# Side-chain substitutions in a minibinder against a MarR family regulator

The target, a DNA-binding MarR family transcriptional regulator from Pseudomonadota: MNTYNPAGTDGDLPQPLAAGEGPARSGRAAEDDIDLLRDSLAYEIKKAQVRSYEVLFGLFGADALSPGRMTALCIIGNQPGINQSALADALRVNRASVVKVIDALQSLGYVERQSIPDDRRSYALAVTPRGREELRRLTALSRRYEDMIAAQLTGRERKTLIRLLAKVAADK

The starting minibinder, 81 residues long: MAKEFLEETLEFLIEIFERMLEKTSNPEKTFEFVHEVALFEFDQATGGDGDDDDVDELEEVYEDAYEKMQKLYEKAKKRRR

Predicted structure:
């Protein structure tokens, strides 16, 4: 808040905010209005990610898998037999959320659950033939999807951005 | 903050949702899609834990965003029907 500048005191206030002067509003204005998102790399990355979901929906229409479902399907396809706990870790979501994703994929006929001997709390996950067909469809459209995400970038900018994001991600 | 980061992310998602509603022939599927994104963002903001004290603040952010999405959805249905 602008009046919290005691060292740089604009108006020689004897007691900033200690007087009975109530702030105009107490909601968001009472908190320090921290501009943590201005020029924030993390926020720009998140916004770009969310924007890419709009592109995904536009390309696939009403049959589009949500990003969580699509990612889960890809991971299961690349790692047949992965259990729910490992999938939740890979998606960085809790168990309840991953169960809903798996239920949705199973309802669509894309994924099946198999019991794991001696582990009644986990299931081995595998992609069905119908799910593998969906993965092939996603792969066939992936170039167009990537081009649409990058539509505002020159080819040089696109290559540079990929390289820079890979550097940011490399520290694990 | 995690609260402020989630709040701005969901506000941006809501802006995108409004554009998607203008173009879609299926607003119910559009809402389902965007809602799952919001839930995913909320769950990632909690770190996949779900029992931190900060979770209550994050839940308020999510619920506010849901109300906004619901209002946009209802408005889109009236305009198209």
């Amino acid at each position: 808040m602008n009046t919290y500048n005691p060292a740089g005191t604009d108006g020689d206030l004897p007691q900033p905010l200690a007087a009975g002067e109530g702030p105009a509003r107490s909601g968001r204005a009472a908190e320090d209005d921290i501009d943590l998102l201005r020029d924030s790399l993390a926020y720009e990355i998140k916004k770009a990610q969310v924007r890419s979901y709009e592109v995904l929906f536009g390309l696939f229409g009403a049959d589009a898998l949500s990003p969580g479902r699509m990612t889960a399907l890809c991971i299961i396809g690349n790692q047949p037999g992965i259990n729910q706990s490992a999938l939740a870790d890979a998606l960085r979501v809790n168990r309840a959320s991953v169960v809903k994703v798996i239920d949705a994929l199973q309802s669509l006929g894309y994924v099946e659950r198999q019991s794991i001997p001696d582990d009644r709390r986990s299931y081995a996950l595998a992609v069905t033939p119908r799910g593998r067909e969906e993965l092939r469809r996603l792969t066939a459209l992936s170039r167009r999807y990537e081009d649409m995400i990058a539509a505002q970038l020159t080819g040089r900018e696109r290559k540079t951005l990929i390289r820079l994001l890979a550097k940011v991600a490399a520290d694990k | 903050m995690a609260k402020e980061f989630l709040e701005e992310t969901l506000e941006f998602l809501i802006e995108i949702f409004e554009r998607m509603l203008e173009k879609t022939s299926n607003p119910e599927k559009t809402f389902e899609f965007v809602h799952e994104v919001a839930l995913f963002e909320f769950d990632q903001a909690t770190g996949g834990d779900g029992d931190d004290d900060d979770v209550d603040e994050l839940e308020e952010v999510y619920e506010d965003a849901y109300e906004k999405m619901q209002k946009l959805y209802e408005k889109a249905k009236k305009r198209r029907r």

In the starting model, two binder helices covered the site. Helix 1 followed the target helix bearing Y43, K46, V50, E54 and F57, a surface that mixes hydrophobic and charged side chains. Helix 2 reached from the target's Y53 and F57, across its A64 to R69 segment, to its L91, V93, N94 and S97. All structures here were predicted, and every change in binding was computed from them rather than measured.

## I16A/T30E

The first variant, I16A/T30E, was expected to reduce affinity relative to the starting design, which remained the running best. Binder I16 had rested against the target's V50 and E54, and binder T30 against its F57, but the variant could not be placed reliably. Alanine may have left a hydrophobic gap, or glutamate may have been a poor neighbour for the aromatic ring; the two effects could not be separated.

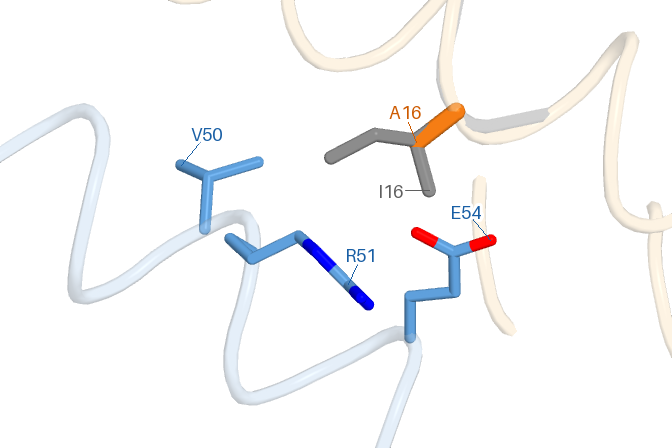
I16A, with the old binder side chain in gray, the new one in orange, and target V50, R51 and E54 in blue. The close-ups each come from a single predicted structure, whose polar contacts are dashed; the text goes by what most predictions agree on, which may be fewer bonds.

## E4I/I16F

Predicted affinity was essentially unchanged by E4I/I16F, and the pair was not kept. Binder E4 had only grazed target L36 and L37, whereas I4 lay against target D33. F16 covered the target's V50 and E54, as isoleucine had, and also met R51. The binder shifted, and its M1 lost contact with target L36. Position 16 apparently had room for a larger hydrophobic group, though gains and losses may have cancelled.

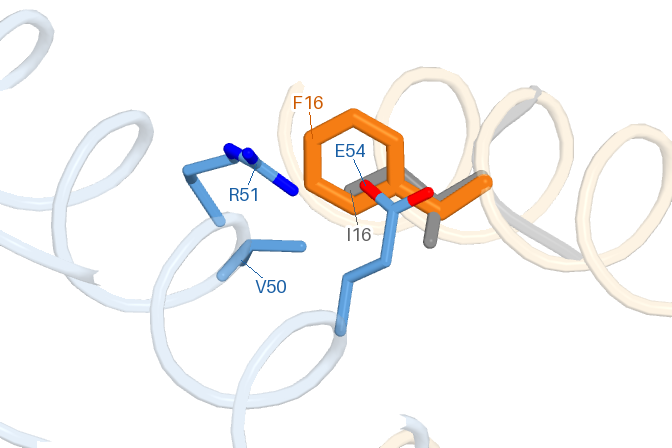
Binder I16F beside target V50, R51 and E54.

## T9D

T9D was expected to reduce affinity and was dropped. The threonine had sat against target K46, so an aspartate might have formed a salt bridge, yet no dependable complex emerged. Threonine's methyl group may suit the hydrocarbon stem of that lysine better than a carboxylate, which is costly to strip of water.

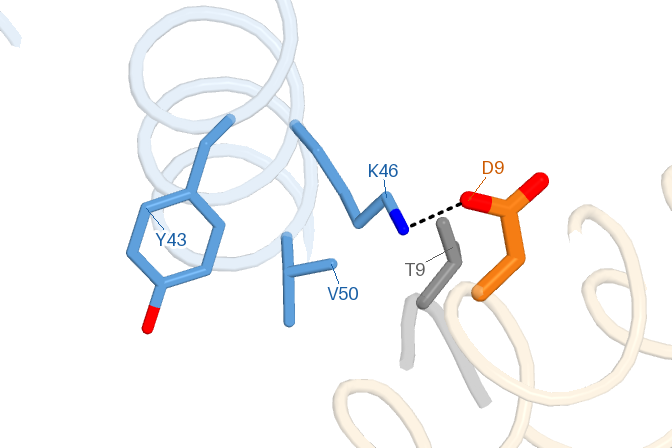
Binder T9D with target Y43, K46 and V50.

## K29L

With K29L, the prediction was for reduced affinity, leaving the starting design in place. Binder K29 had only brushed the target's F57 and A62, yet the leucine variant had no well-defined binding position. Such light contacts do not explain the result.

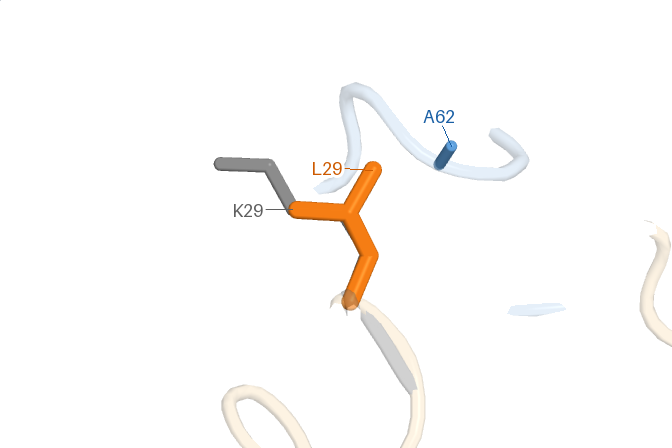
Binder K29L near target A62.

## F5W/F33I

Together, F5W/F33I were expected to reduce affinity, and neither was retained. Binder F5 had lain against target A42, Y43 and K46, while F33 had nestled among target Y53, L56, F57 and the A64 to P67 stretch. The variant's placement was uncertain. Isoleucine may have filled that pocket less well than a flat ring, or tryptophan may have crowded the other site.

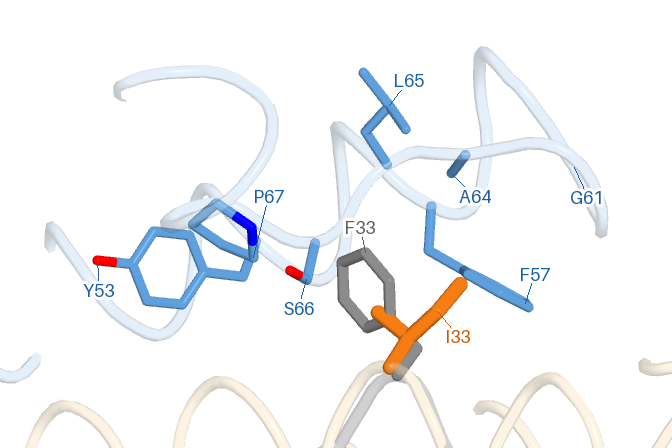
Binder F33I among target Y53, F57, G61 and A64 to P67.

## L13A

Trimming a helix 1 leucine in L13A was expected to reduce affinity, so the leucine stayed. It had touched target V50, as had the binder's F12 and I16, and without it the model found no convincing arrangement. Alanine was probably too short to complete the hydrophobic cover over that valine.

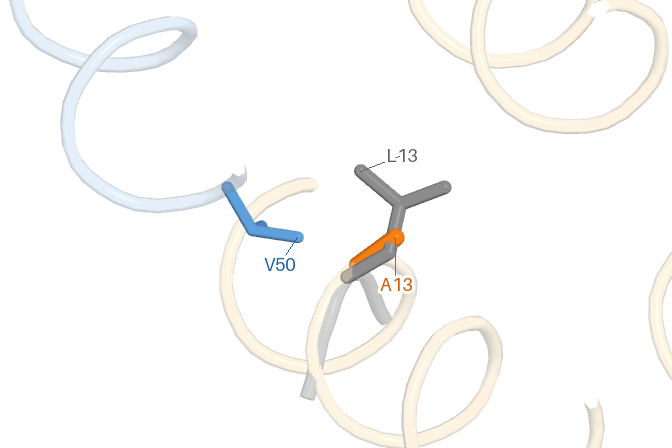
Binder L13A opposite target V50.

## R19L

Reduced affinity was also predicted for R19L, which was set aside. Binder R19 had formed a salt bridge with target E54 while lying close to the like-charged target R51. Leucine could make neither interaction, and the complex became ill-defined. The attraction seems to have been worth more than relief from the repulsion.

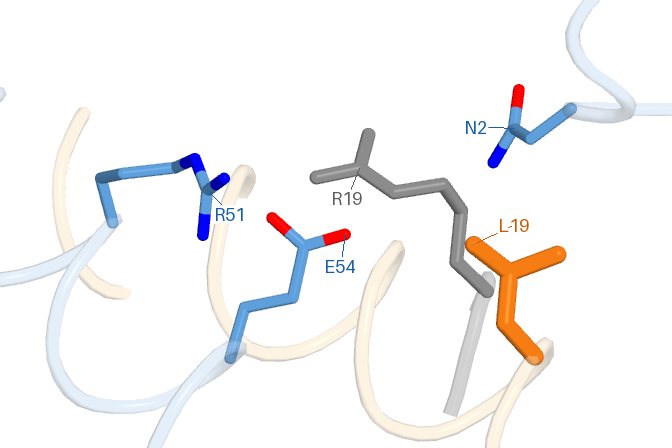
Binder R19L with target N2, R51 and E54.

## K29R/D43P

The K29R/D43P variant was expected to reduce affinity and went no further. Binder K29 had been marginal to the interface, but D43 had hydrogen-bonded to target S97 and to both the backbone and side chain of target N94. No trustworthy geometry was obtained afterwards. Proline cannot make those side-chain bonds and tends to distort helices, making it a natural suspect, although K29L had shown that position 29 could be sensitive too.

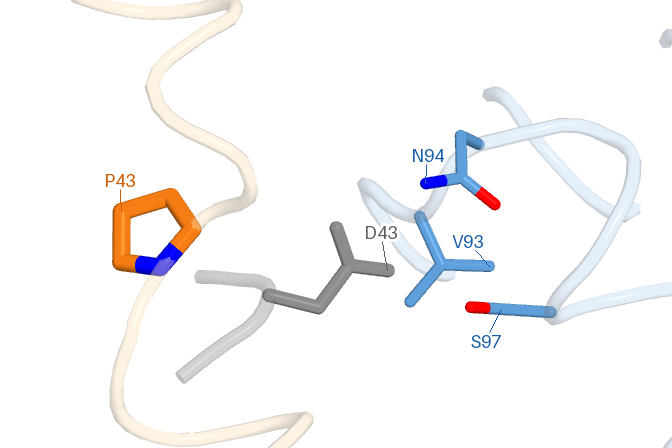
Binder D43P beside target V93, N94 and S97.

## M20Y

M20Y was expected to reduce affinity, and the starting design remained the running best. The methionine had fitted against target E54 and F57, whereas the tyrosine variant could not be positioned with confidence. A flexible side chain may adapt to this spot more easily than a rigid ring.

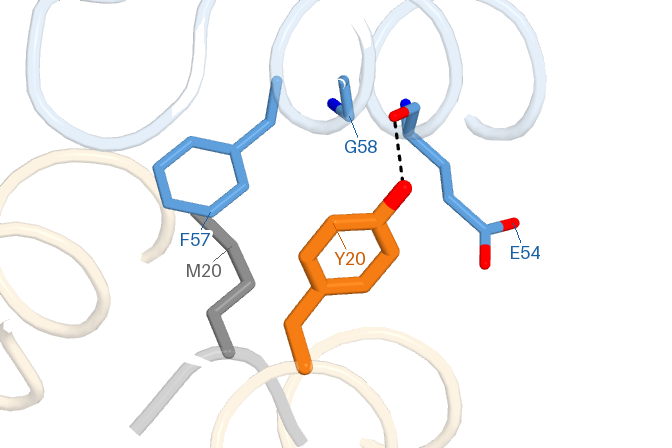
Binder M20Y with target E54, F57 and G58.

## F33K/Q44F

For F33K/Q44F, affinity was again predicted to be reduced, and the pair was discarded. It removed the binder ring lying beside target Y53 and F57, along with the amide by which binder Q44 hydrogen-bonded to the backbone of target L91. The new binding mode was unresolved. A charge in a largely hydrophobic pocket was plausibly costly, but the missing hydrogen bond may also have mattered.

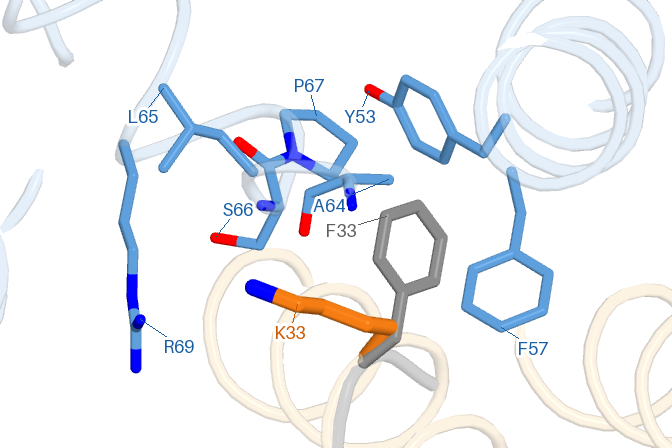
Binder F33K among target Y53, F57, A64 to P67 and R69.

## G47Y

G47Y was expected to enhance affinity greatly, and it became the running best. The glycine, in the loop after helix 2, had made no persistent contact. Tyrosine reached along the target's R92, V93 and N94 and hydrogen-bonded to its D89. The large gain probably came from this extension of the interface, with a broad ring to cover the target loop and a hydroxyl suited to a carboxylate.

Other contacts adjusted. Binder T46 gained a backbone hydrogen bond to target N94, while binder D43 gave up its bonds to N94 and settled against target S97. Binder E36 lost its hydrogen bond to target S66.

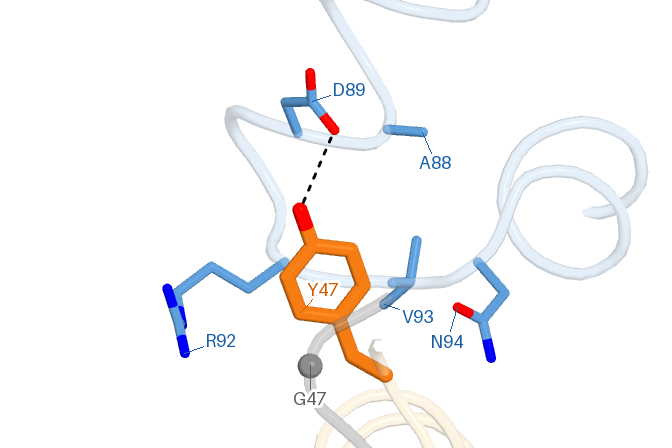
Binder G47Y with target A88, D89, R92, V93 and N94.

## F33Y

Added to the G47Y design, F33Y was expected to enhance affinity and was carried forward. The binder shifted, and the ring lost contact with target L56 but stayed against Y53, F57 and A64 to P67. It also gained a hydrogen bond to the backbone of target Y53. Unlike the isoleucine and lysine tried earlier, tyrosine preserved the aromatic shape while adding a polar anchor, which likely accounts for the gain.

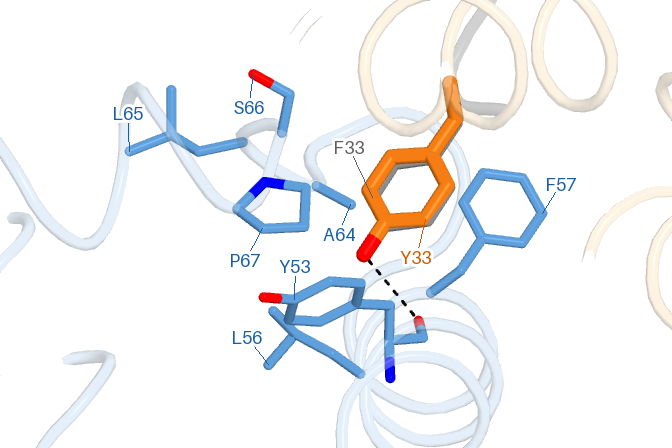
Binder F33Y among target Y53, L56, F57 and A64 to P67.

## K23R/E36D

K23R/E36D was expected to leave affinity about the same, so F33Y/G47Y remained the running best. Neither lysine nor arginine at binder position 23 engaged the target steadily. D36 kept the glutamate's contact with target S66 and its salt bridge to target R69, and added a hydrogen bond to S66. As the pose moved, binder F40 also met target L91. These extra contacts brought no clear benefit, and either acid seemed adequate opposite R69.

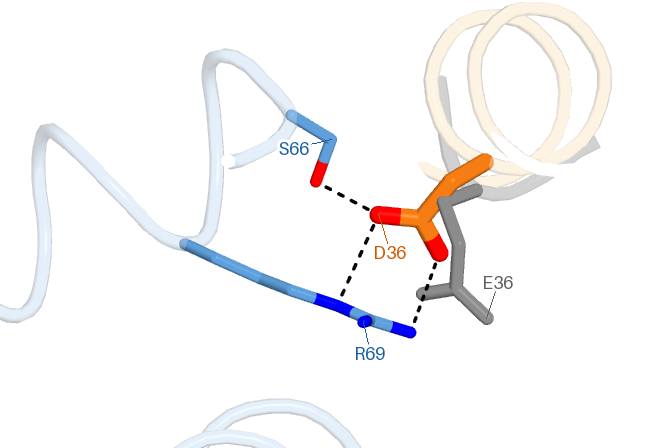
Binder E36D facing target S66 and R69.

## E8I/F12L

Enhanced affinity was predicted for E8I/F12L, and both substitutions joined the running best. Binder E8 had contacted target L37 and Y43, with a backbone hydrogen bond to the latter; I8 retained only the packing against Y43. L12 kept the phenylalanine's contacts with target K47 and V50 and added Y43 and K46.

The binder moved, bringing its F40 onto target L91, while its F5 left target A42 and Y43 and its I16 left target R51. The aliphatic pair may have seated helix 1 more comfortably, but neither substitution was tested alone.

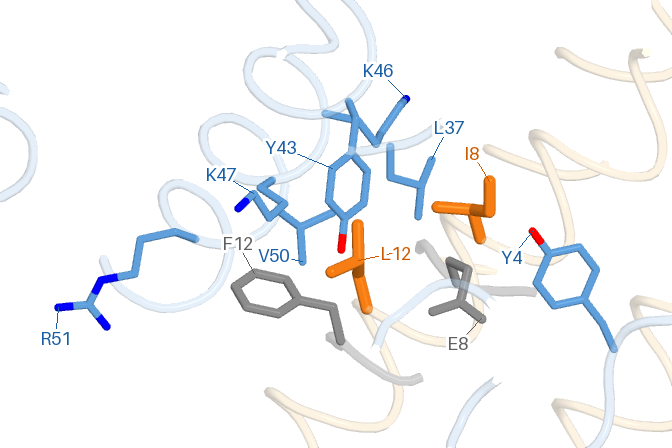
Binder E8I/F12L with target residues including L37, Y43, K46, K47 and V50.

## T30A/V37T

T30A/V37T was expected to enhance affinity further and was kept. The direct partners did not change: binder position 30 still touched target F57, and position 37 still touched target Y53 and P67. Nearby, binder K29 came to lie against F57 and hydrogen-bonded to the backbone of target A64, while binder R19 gained packing against target E54 and binder M20 lost it. A smaller residue at 30 may have let K29 approach, although the gain cannot be assigned to either substitution.

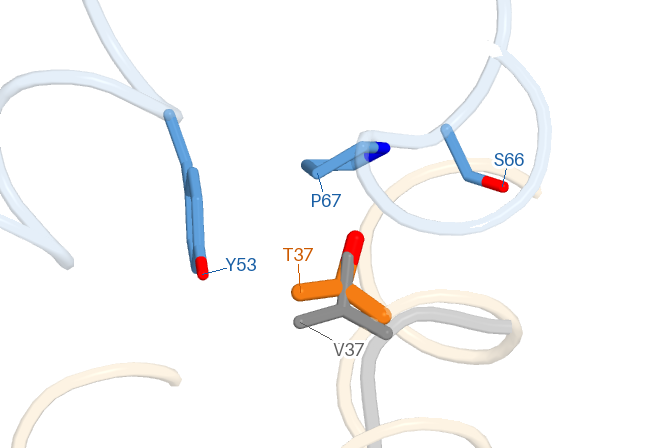
Binder V37T beside target Y53, S66 and P67.

## E8I/F12L/T30A/F33Y/V37T/G47Y

The best design overall carried these six substitutions and was expected to bind far more strongly than the start, with a confidently predicted interface.

Its sequence: MAKEFLEITLELLIEIFERMLEKTSNPEKAFEYVHETALFEFDQATYGDGDDDDVDELEEVYEDAYEKMQKLYEKAKKRRR

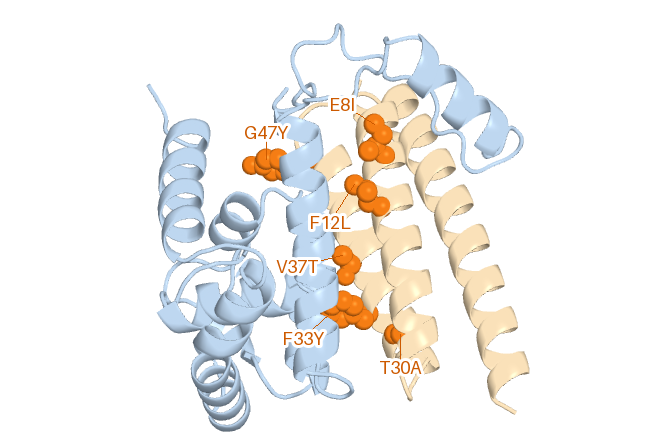
The final complex, with the target in pale blue, the binder in pale orange and the substituted side chains as orange spheres.

## What this target wants from a binder

The predictions favored tyrosines at binder positions 33 and 47, each combining ring packing with a hydrogen bond. Y33 occupied the pocket by target Y53 and F57, and Y47, which gave the largest predicted gain, reached target D89 and the R92 to N94 loop.

Along binder helix 1, they favored aliphatic side chains at 8, 12 and 13 and a sizeable hydrophobe at 16, covering target Y43 to V50, with threonine at 9 and methionine at 20. On helix 2, alanine at 30 and threonine at 37 were favored as a pair. Complementary charges persisted, with binder R19, E36 and E41 opposite target E54, R69 and K46, respectively, as did hydrogen bonds from binder D43 and Q44.

The predictions argued against alanine at binder position 13, aspartate at 9, tyrosine at 20, and leucine in place of R19 or K29. Less certainly, because they were tested only in pairs, they disfavored a non-aromatic residue at 33, proline at 43, alanine at 16, glutamate at 30, tryptophan at 5 and phenylalanine at 44.